The site's only histidine sits on a helix near the C-terminus of the target, a gamma carbonic anhydrase family protein. Its ring can both stack and hydrogen-bond, and two tyrosines of the starting antibody already sit against it. Around it lie acidic helix residues and a run of loops. The binder is an Fv, a paired VH and VL. Structures and binding outcomes alike are computed from predicted models, not measured.

Target sequence: MIYSFEQNSPDTSKMAFIAPSASIIGKVYVGAYTSVWFNATVRGDFSSITIGDYSNIQDNCVIHVSKDLPVTIGSNVSVGHAAIVHSATIGNNCIIGMGSIILDGSSIGDNCIVAAGSVVPPGKTFPAGHMIMGTPAKATRKLTEQEIEHIQKNAHAYYDLAVRSKLEFSPID

Starting Fv, VH then VL: VH: QVQLLQSGAELVRPGSSVKISCKASGYTFTLYYMHWVKQRPGQGLEWIGQIYPYYGLTHYNGNFRDKATLTADKSSSTAYMHLSSLTSEDSAVYFCARFEFVGTSKNYWGQGTLVTVSA VL: DIQMTQSPASLSVSVGETVTITCRASENIRDNLIWYQQKQGKSPQLLVYAADELEDGVPSRFSGSGSGTQYSLKINSLQSEDFGSYYCQHITFPSATFGAGTKLEIK

The predicted pose of the binder on its target:
Amino acid sequence: MIYSFEQNSPDTSKMAFIAPSASIIGKVYVGAYTSVWFNATVRGDFSSITIGDYSNIQDNCVIHVSKDLPVTIGSNVSVGHAAIVHSATIGNNCIIGMGSIILDGSSIGDNCIVAAGSVVPPGKTFPAGHMIMGTPAKATRKLTEQEIEHIQKNAHAYYDLAVRSKLEFSPID
Amino acid sequence: QVQLLQSGAELVRPGSSVKISCKASGYTFTLYYMHWVKQRPGQGLEWIGQIYPYYGLTHYNGNFRDKATLTADKSSSTAYMHLSSLTSEDSAVYFCARFEFVGTSKNYWGQGTLVTVSA
Amino acid sequence: DIQMTQSPASLSVSVGETVTITCRASENIRDNLIWYQQKQGKSPQLLVYAADELEDGVPSRFSGSGSGTQYSLKINSLQSEDFGSYYCQHITFPSATFGAGTKLEIK
Repeated sequence: MIYSFEQNSPDTSKMAFIAPSASIIGKVYVGAYTSVWFNATVRGDFSSITIGDYSNIQDNCVIHVSKDLPVTIGSNVSVGHAAIVHSATIGNNCIIGMGSIILDGSSIGDNCIVAAGSVVPPGKTFPAGHMIMGTPAKATRKLTEQEIEHIQKNAHAYYDLAVRSKLEFSPID
Repeated sequence: QVQLLQSGAELVRPGSSVKISCKASGYTFTLYYMHWVKQRPGQGLEWIGQIYPYYGLTHYNGNFRDKATLTADKSSSTAYMHLSSLTSEDSAVYFCARFEFVGTSKNYWGQGTLVTVSA
Repeated sequence: DIQMTQSPASLSVSVGETVTITCRASENIRDNLIWYQQKQGKSPQLLVYAADELEDGVPSRFSGSGSGTQYSLKINSLQSEDFGSYYCQHITFPSATFGAGTKLEIK
């Protein structure tokens, strides 16, 4: 379901797929061929949310913002099941592992993997090309070129699935 | 070593078109956006647009939507910018660049291509 | 789109002086700000990223600071090779925005 809030309506016109049970509210921009899956909530009320192209916001994710602290998520980003992204910035070509928590003011550089269940502390910045894991999360090593390519392929696989799902699941309205 | 090598200077007539190339080496071309930037003589940097070579997906600065067309050839790792309906306002140096989007310094610039539009 | 207001437009200073260039964003950009140096006829060269992180090989007399909407580049003890143009940049998907630039000239 797509909602306007305080005269701000989501721009979802270019998306590949929006699951029927997803909620997208307010100041939200979503790029081309991005998908939002079942029971995900993307709520841009206190501030804005921007999501790039070919990204996927998987089942039960929460994307939310604090006042004056927007969310920016790049292209080719896979936000794994039940992850929480709150007032954070995520670069291009990342995997945000399922069940991870990315907190206010944090920054994940391009081509990173945040391991499942990790907690990225407020204000923490990670450079590009790293494996990030733990509670609290730390950069543990650089990714290989093969791992970086795998991130792109994972996002592409979700794009393929989104296209097929749009044909089967397009009950918006 | 990442390198962006642009095609040579162009002298063209008003009303014509030009196509500038940017050959990437030292990295996997399809993993990163390629950006194009205009700089008129003695003036600042102006973003034209970007292309994601894996998909050919483009975004443009609105001022360039009817002026520039970005394409990419994955097999040759080469990005292209086509400029149409040239006027003297299009006389500039044009750069290709690879920018990292978030939290990193990994950016790389081509050497620039001078386009001169002269009657 | 986010607007980047850079000042001053030009400076005329002597070797050994300290210079501060400012860049104001129209919105909170949370330290996602880059500073470039550009020599005439050359491509821009990275000085500072993430508002205050010095690029490898850049002299320590350069420093970046700021947060939110207000950012600065400081050059201590200006050297003759520091003359040229300086630009701030912010990238916000799907676009990039540059400040108008600051021309740093020898007095």

Numbers run sequentially along each chain, not in an antibody scheme; H: and L: mark the binder's chains, and residues without a prefix belong to the target. The histidine is His156, met by H:Tyr54 and H:Tyr55 of CDR-H2. CDR-H1 lies along the helix at Glu145, Glu149 and Gln152. H:Phe101 in CDR-H3 reaches Thr72, Gly74, Gly91 and Asn92, while the light chain covers Gly52, Asp53, Leu69 and Pro70.

## Step 1: L:R30Y

L:Arg30, in CDR-L1, lies against Leu69 and Pro70. Its side chain hydrogen-bonds to the backbone of Pro70 and Ser87 and to Thr89. The mutation puts a tyrosine there.

It is predicted to be severely harmful, so the starting design stays the best. The model finds no reliable placement for this variant, so new contacts can't be read. A likely reason is the loss of a long, positively charged side chain.

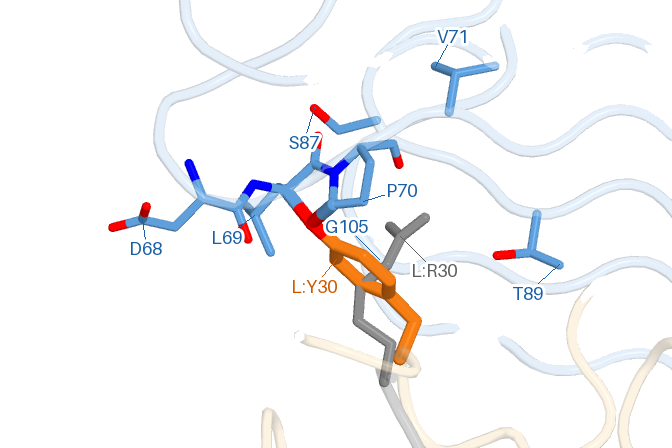
L:R30Y in close-up, with the old side chain gray, the new one orange and target residues blue, including Leu69, Pro70, Ser87 and Thr89. In every panel, a dashed line is a polar contact in that particular model; some don't hold up in repeat predictions, and the text doesn't count them.

## Step 2: H:L57M

H:Leu57, in CDR-H2, rests against Asp53 and Tyr54. The mutation swaps it for methionine.

Predicted affinity rises, and H:Met57 is carried forward. The new side chain touches Tyr33 and Tyr54 of the target instead. Methionine is unbranched and flexible yet still greasy, which probably suits a surface lined with tyrosines.

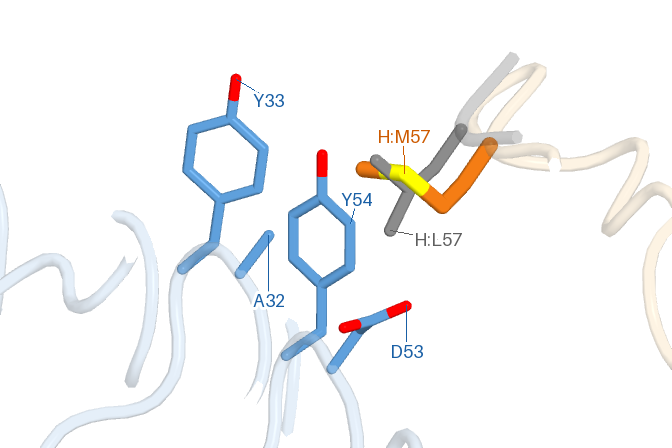
H:L57M in close-up, with Ala32, Tyr33, Asp53 and Tyr54 of the target.

## Step 3: H:L31H

H:Leu31, in CDR-H1, nestles against Glu145, Glu149 and Gln152 on the helix. Histidine takes its place.

The mutation is predicted to destabilize the complex badly, and the best design so far keeps its leucine. H:His31 does gain a hydrogen bond to Gln152 and touches Ile148 and Glu149, but the backbone hydrogen bond from H:Thr28 to Glu145 disappears. Losing a greasy side chain may matter here, though the contacts don't fully explain so large a drop.

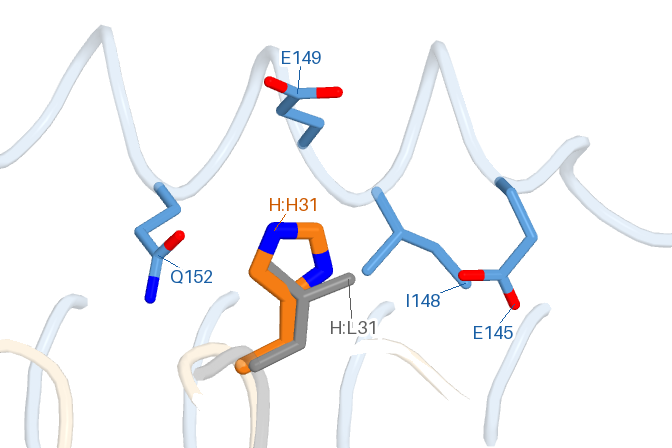
H:L31H in close-up, with Glu145, Ile148, Glu149 and Gln152.

## Step 4: L:F93W

L:Phe93, in CDR-L3, sits on Gly52. The mutation makes it tryptophan.

Predicted binding is stronger, and L:Trp93 joins the best design so far. It now covers Tyr29, Gly52 and Asp53 and hydrogen-bonds to Ser75. The larger aromatic surface is the likely advantage.

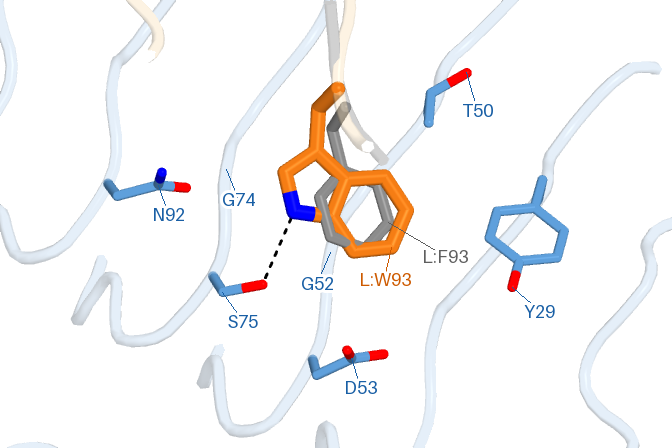
L:F93W in close-up, with target residues including Tyr29, Gly52, Asp53 and Ser75.

## Step 5: L:R30N

This step returns to L:Arg30, which touches Leu69 and hydrogen-bonds through its side chain to the backbone of Pro70 and Ser87. Asparagine replaces it.

Predicted affinity falls steeply, and the arginine stays. Again the model offers no trustworthy placement. Asparagine is polar but short and uncharged, so polarity alone is probably not enough here.

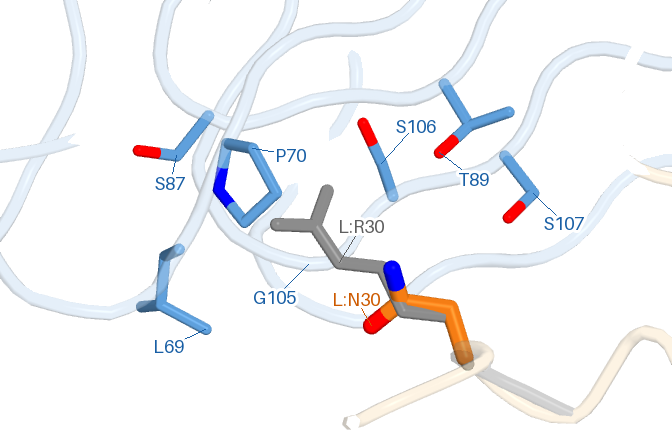
L:R30N laid onto the earlier design's pose, with target residues including Leu69, Pro70, Ser87 and Thr89.

## Step 6: H:S105P

H:Ser105 belongs to CDR-H3 but holds no lasting contact with the target. The mutation makes it proline.

It is predicted to be harmless, with no real change, and the best design so far stands. The proline makes no steady contact either, which fits a position at the margin of the interface.

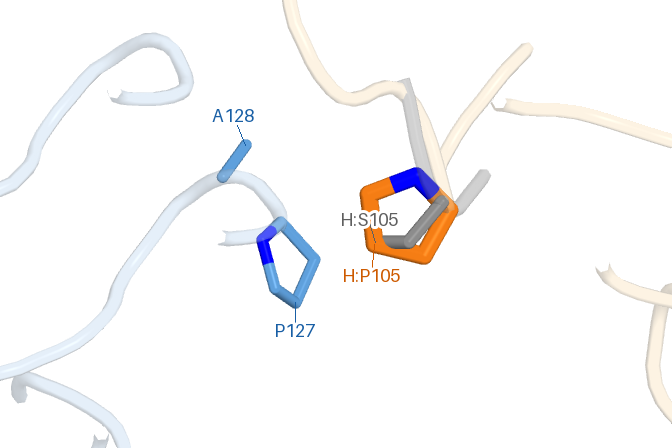
H:S105P in close-up, with Pro127 and Ala128 of the target.

## Step 7: L:P94R

L:Pro94 neighbors L:Trp93 in CDR-L3 and has no steady contact with the target. Arginine takes its place.

The mutation is predicted to be helpful and is kept. L:Arg94 hydrogen-bonds to Tyr29 and lies against it, while L:Trp93 gains Gly74 but gives up its hydrogen bond to Ser75. A long, polar side chain can plausibly engage both the ring and the hydroxyl of a tyrosine, where proline could do little.

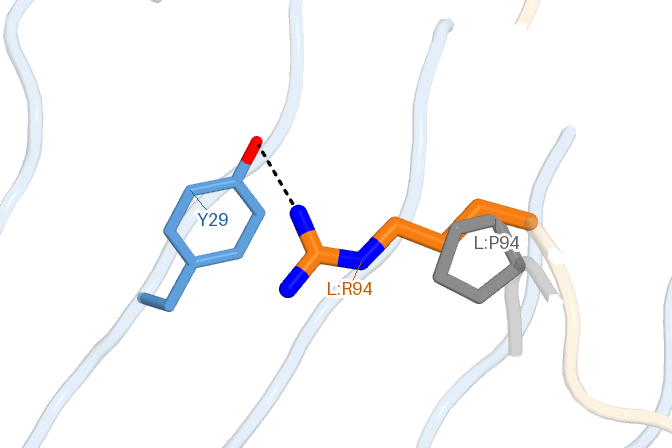
L:P94R in close-up, with Tyr29 of the target.

## Step 8: H:F101L

H:Phe101, in CDR-H3, fits against Thr72, Gly74, Gly91 and Asn92, and its backbone hydrogen-bonds to Asp110. The mutation trims it to leucine.

Predicted binding is weaker, so the phenylalanine remains. H:Leu101 keeps the backbone bond, Gly91 and Asn92, but loses Thr72 and Gly74. A backbone hydrogen bond between H:Gly103 and Ala128 goes too. The smaller, non-aromatic side chain probably fills this surface less well.

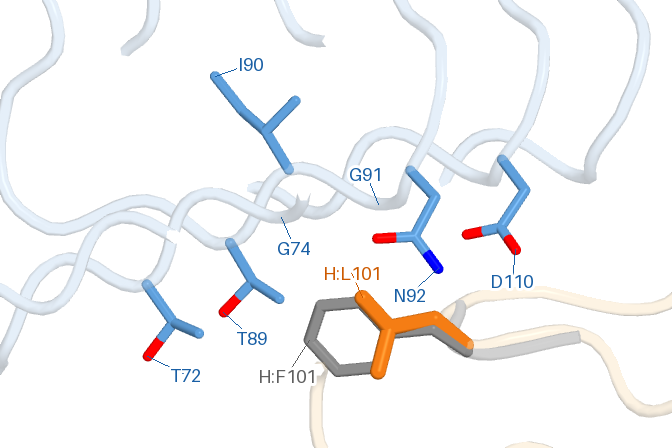
H:F101L in close-up, with target residues including Thr72, Gly74, Gly91, Asn92 and Asp110.

## Step 9: L:R30L

L:Arg30 is now in contact with Pro70, hydrogen-bonding to its backbone. Leucine replaces it.

The mutation is predicted to be severely harmful and is dropped. The modelled binder settles in a different pose, where L:Leu30 has no steady target contact. Leucine keeps some greasy bulk but none of the charge, and neither tyrosine nor asparagine supplied that charge either.

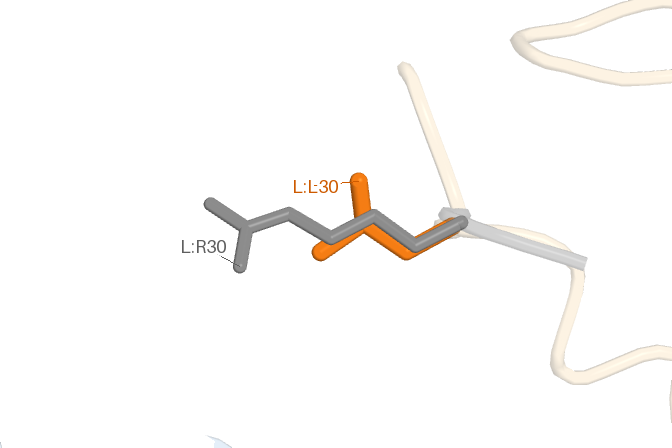
L:R30L with the old binder laid onto the new pose, where no target residue is close enough to be drawn.

## Step 10: H:Y32E

H:Tyr32, in CDR-H1, makes only slight contact with Asn111 and Ile148. The mutation turns it into glutamate.

It is predicted to destabilize the complex, and the best design so far is unchanged. This happens even though H:Glu32 forms a hydrogen bond to Asn111. A new negative charge near the acidic Glu145 is a plausible cost.

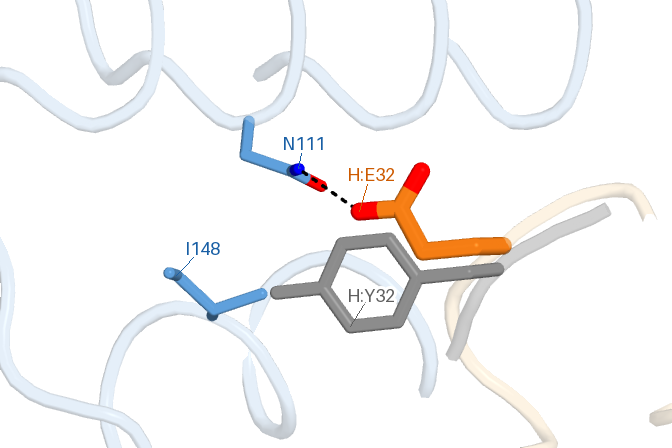
H:Y32E in close-up, with Asn111 and Ile148.

## Step 11: H:Y52H

H:Tyr52, in CDR-H2, hydrogen-bonds to Asn76 and Gln152 and lies against Asn76. Histidine is put in its place.

Predicted affinity neither rises nor falls noticeably, and the tyrosine stays. H:His52 keeps the bond to Gln152, while H:Tyr55 picks up Asn76, which may compensate.

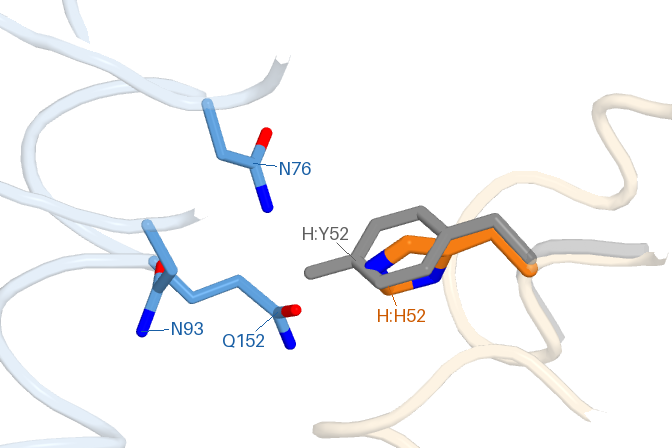
H:Y52H in close-up, with Asn76, Asn93 and Gln152.

## Step 12: H:Y52S

The same tyrosine, with the same contacts to Asn76 and Gln152, is now cut back to serine.

This too is predicted to be harmless, and nothing is carried forward. H:Ser52 has no steady contact with the target, so the tyrosine's hydrogen bonds appear to add little to the prediction.

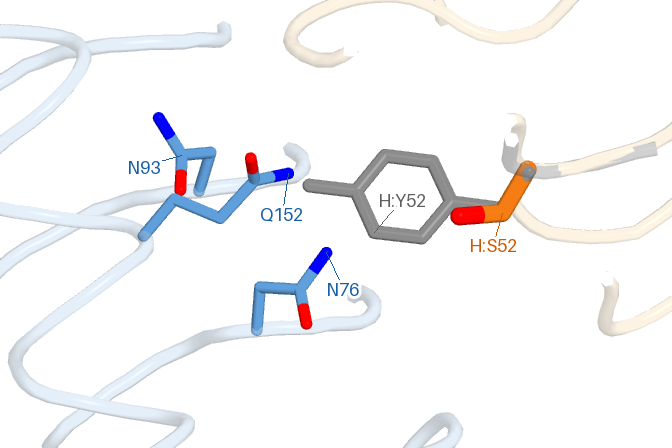
H:Y52S in close-up, with Asn76, Asn93 and Gln152.

## Step 13: H:T28I

H:Thr28, in CDR-H1, hydrogen-bonds to Glu145 through both its backbone and its side chain. The mutation makes it isoleucine.

The prediction is essentially level, and the threonine stays. H:Ile28 keeps the backbone bond and rests against Glu145. That preserved bond may be why losing the side chain's own bond costs so little.

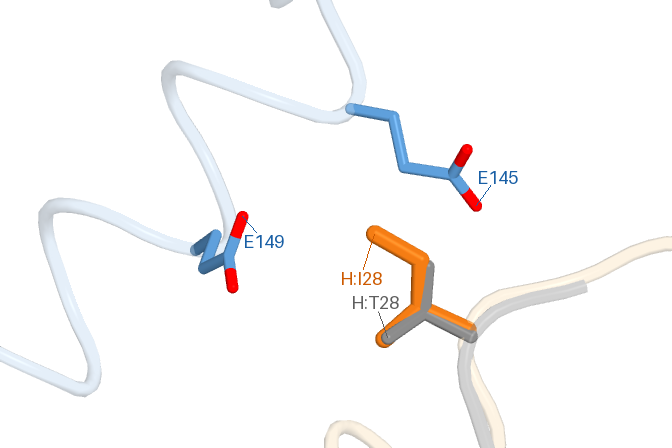
H:T28I in close-up, with Glu145 and Glu149.

## Step 14: H:Y27S

H:Tyr27, also in CDR-H1, only grazes Glu145. Serine replaces it.

The mutation is predicted to be harmless, and the best design so far holds. H:Ser27 touches Glu145 just as lightly, while H:Tyr32 gains a hydrogen bond to that glutamate. A side chain with so little contact has little to lose.

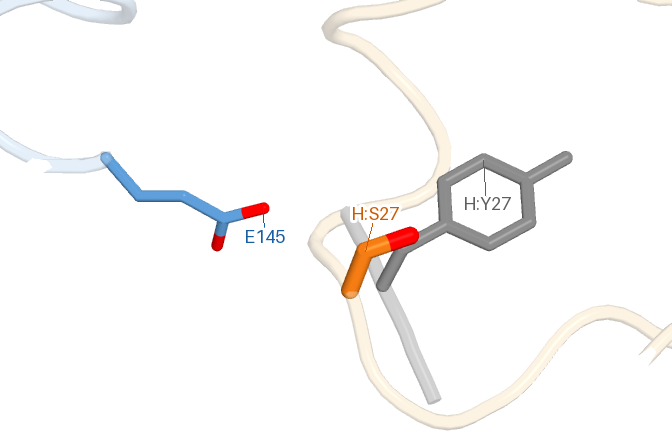
H:Y27S in close-up, with Glu145.

## The final design

The overall best is the design from step 7, carrying H:L57M + L:F93W + L:P94R. Its predicted binding is far stronger than the start's.

Final Fv, VH then VL: VH: QVQLLQSGAELVRPGSSVKISCKASGYTFTLYYMHWVKQRPGQGLEWIGQIYPYYGMTHYNGNFRDKATLTADKSSSTAYMHLSSLTSEDSAVYFCARFEFVGTSKNYWGQGTLVTVSA VL: DIQMTQSPASLSVSVGETVTITCRASENIRDNLIWYQQKQGKSPQLLVYAADELEDGVPSRFSGSGSGTQYSLKINSLQSEDFGSYYCQHITWRSATFGAGTKLEIK

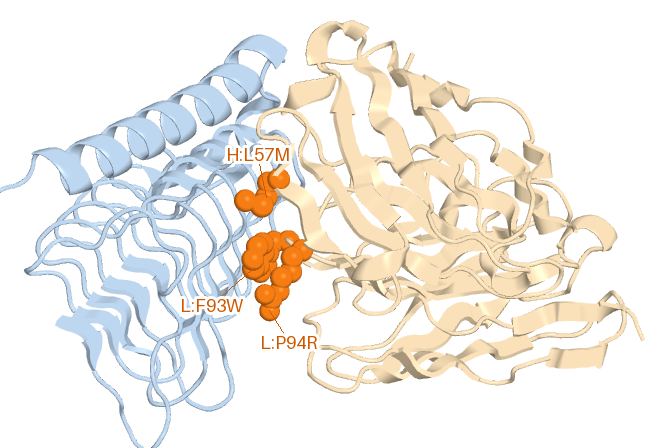
The whole final complex, with the target pale blue, the binder pale orange and the side chains that differ from the start as orange spheres.

## What this target wants from a binder

The predictions favor arginine at L:30 above all: tyrosine, asparagine and leucine all fail there, so the position seems to need length and positive charge together. Beside it, they favor a broad aromatic at L:93, with tryptophan ahead of phenylalanine over Gly52 and Asp53, and a long polar side chain at L:94 to engage Tyr29.

On the heavy chain, they favor phenylalanine over leucine at H:101, where the loops around Gly74 and Gly91 accept a flat ring, and flexible methionine over leucine at H:57 beside Tyr33 and Tyr54. H:31 appears to want a greasy side chain against the helix, though only histidine was tried against it. Glutamate at H:32 is best avoided, probably because the helix is already acidic.

H:27, H:28, H:52 and H:105 tolerate the changes tried. The lesson from H:52 and H:32 is that a hydrogen bond seen in a model doesn't by itself mean stronger predicted binding.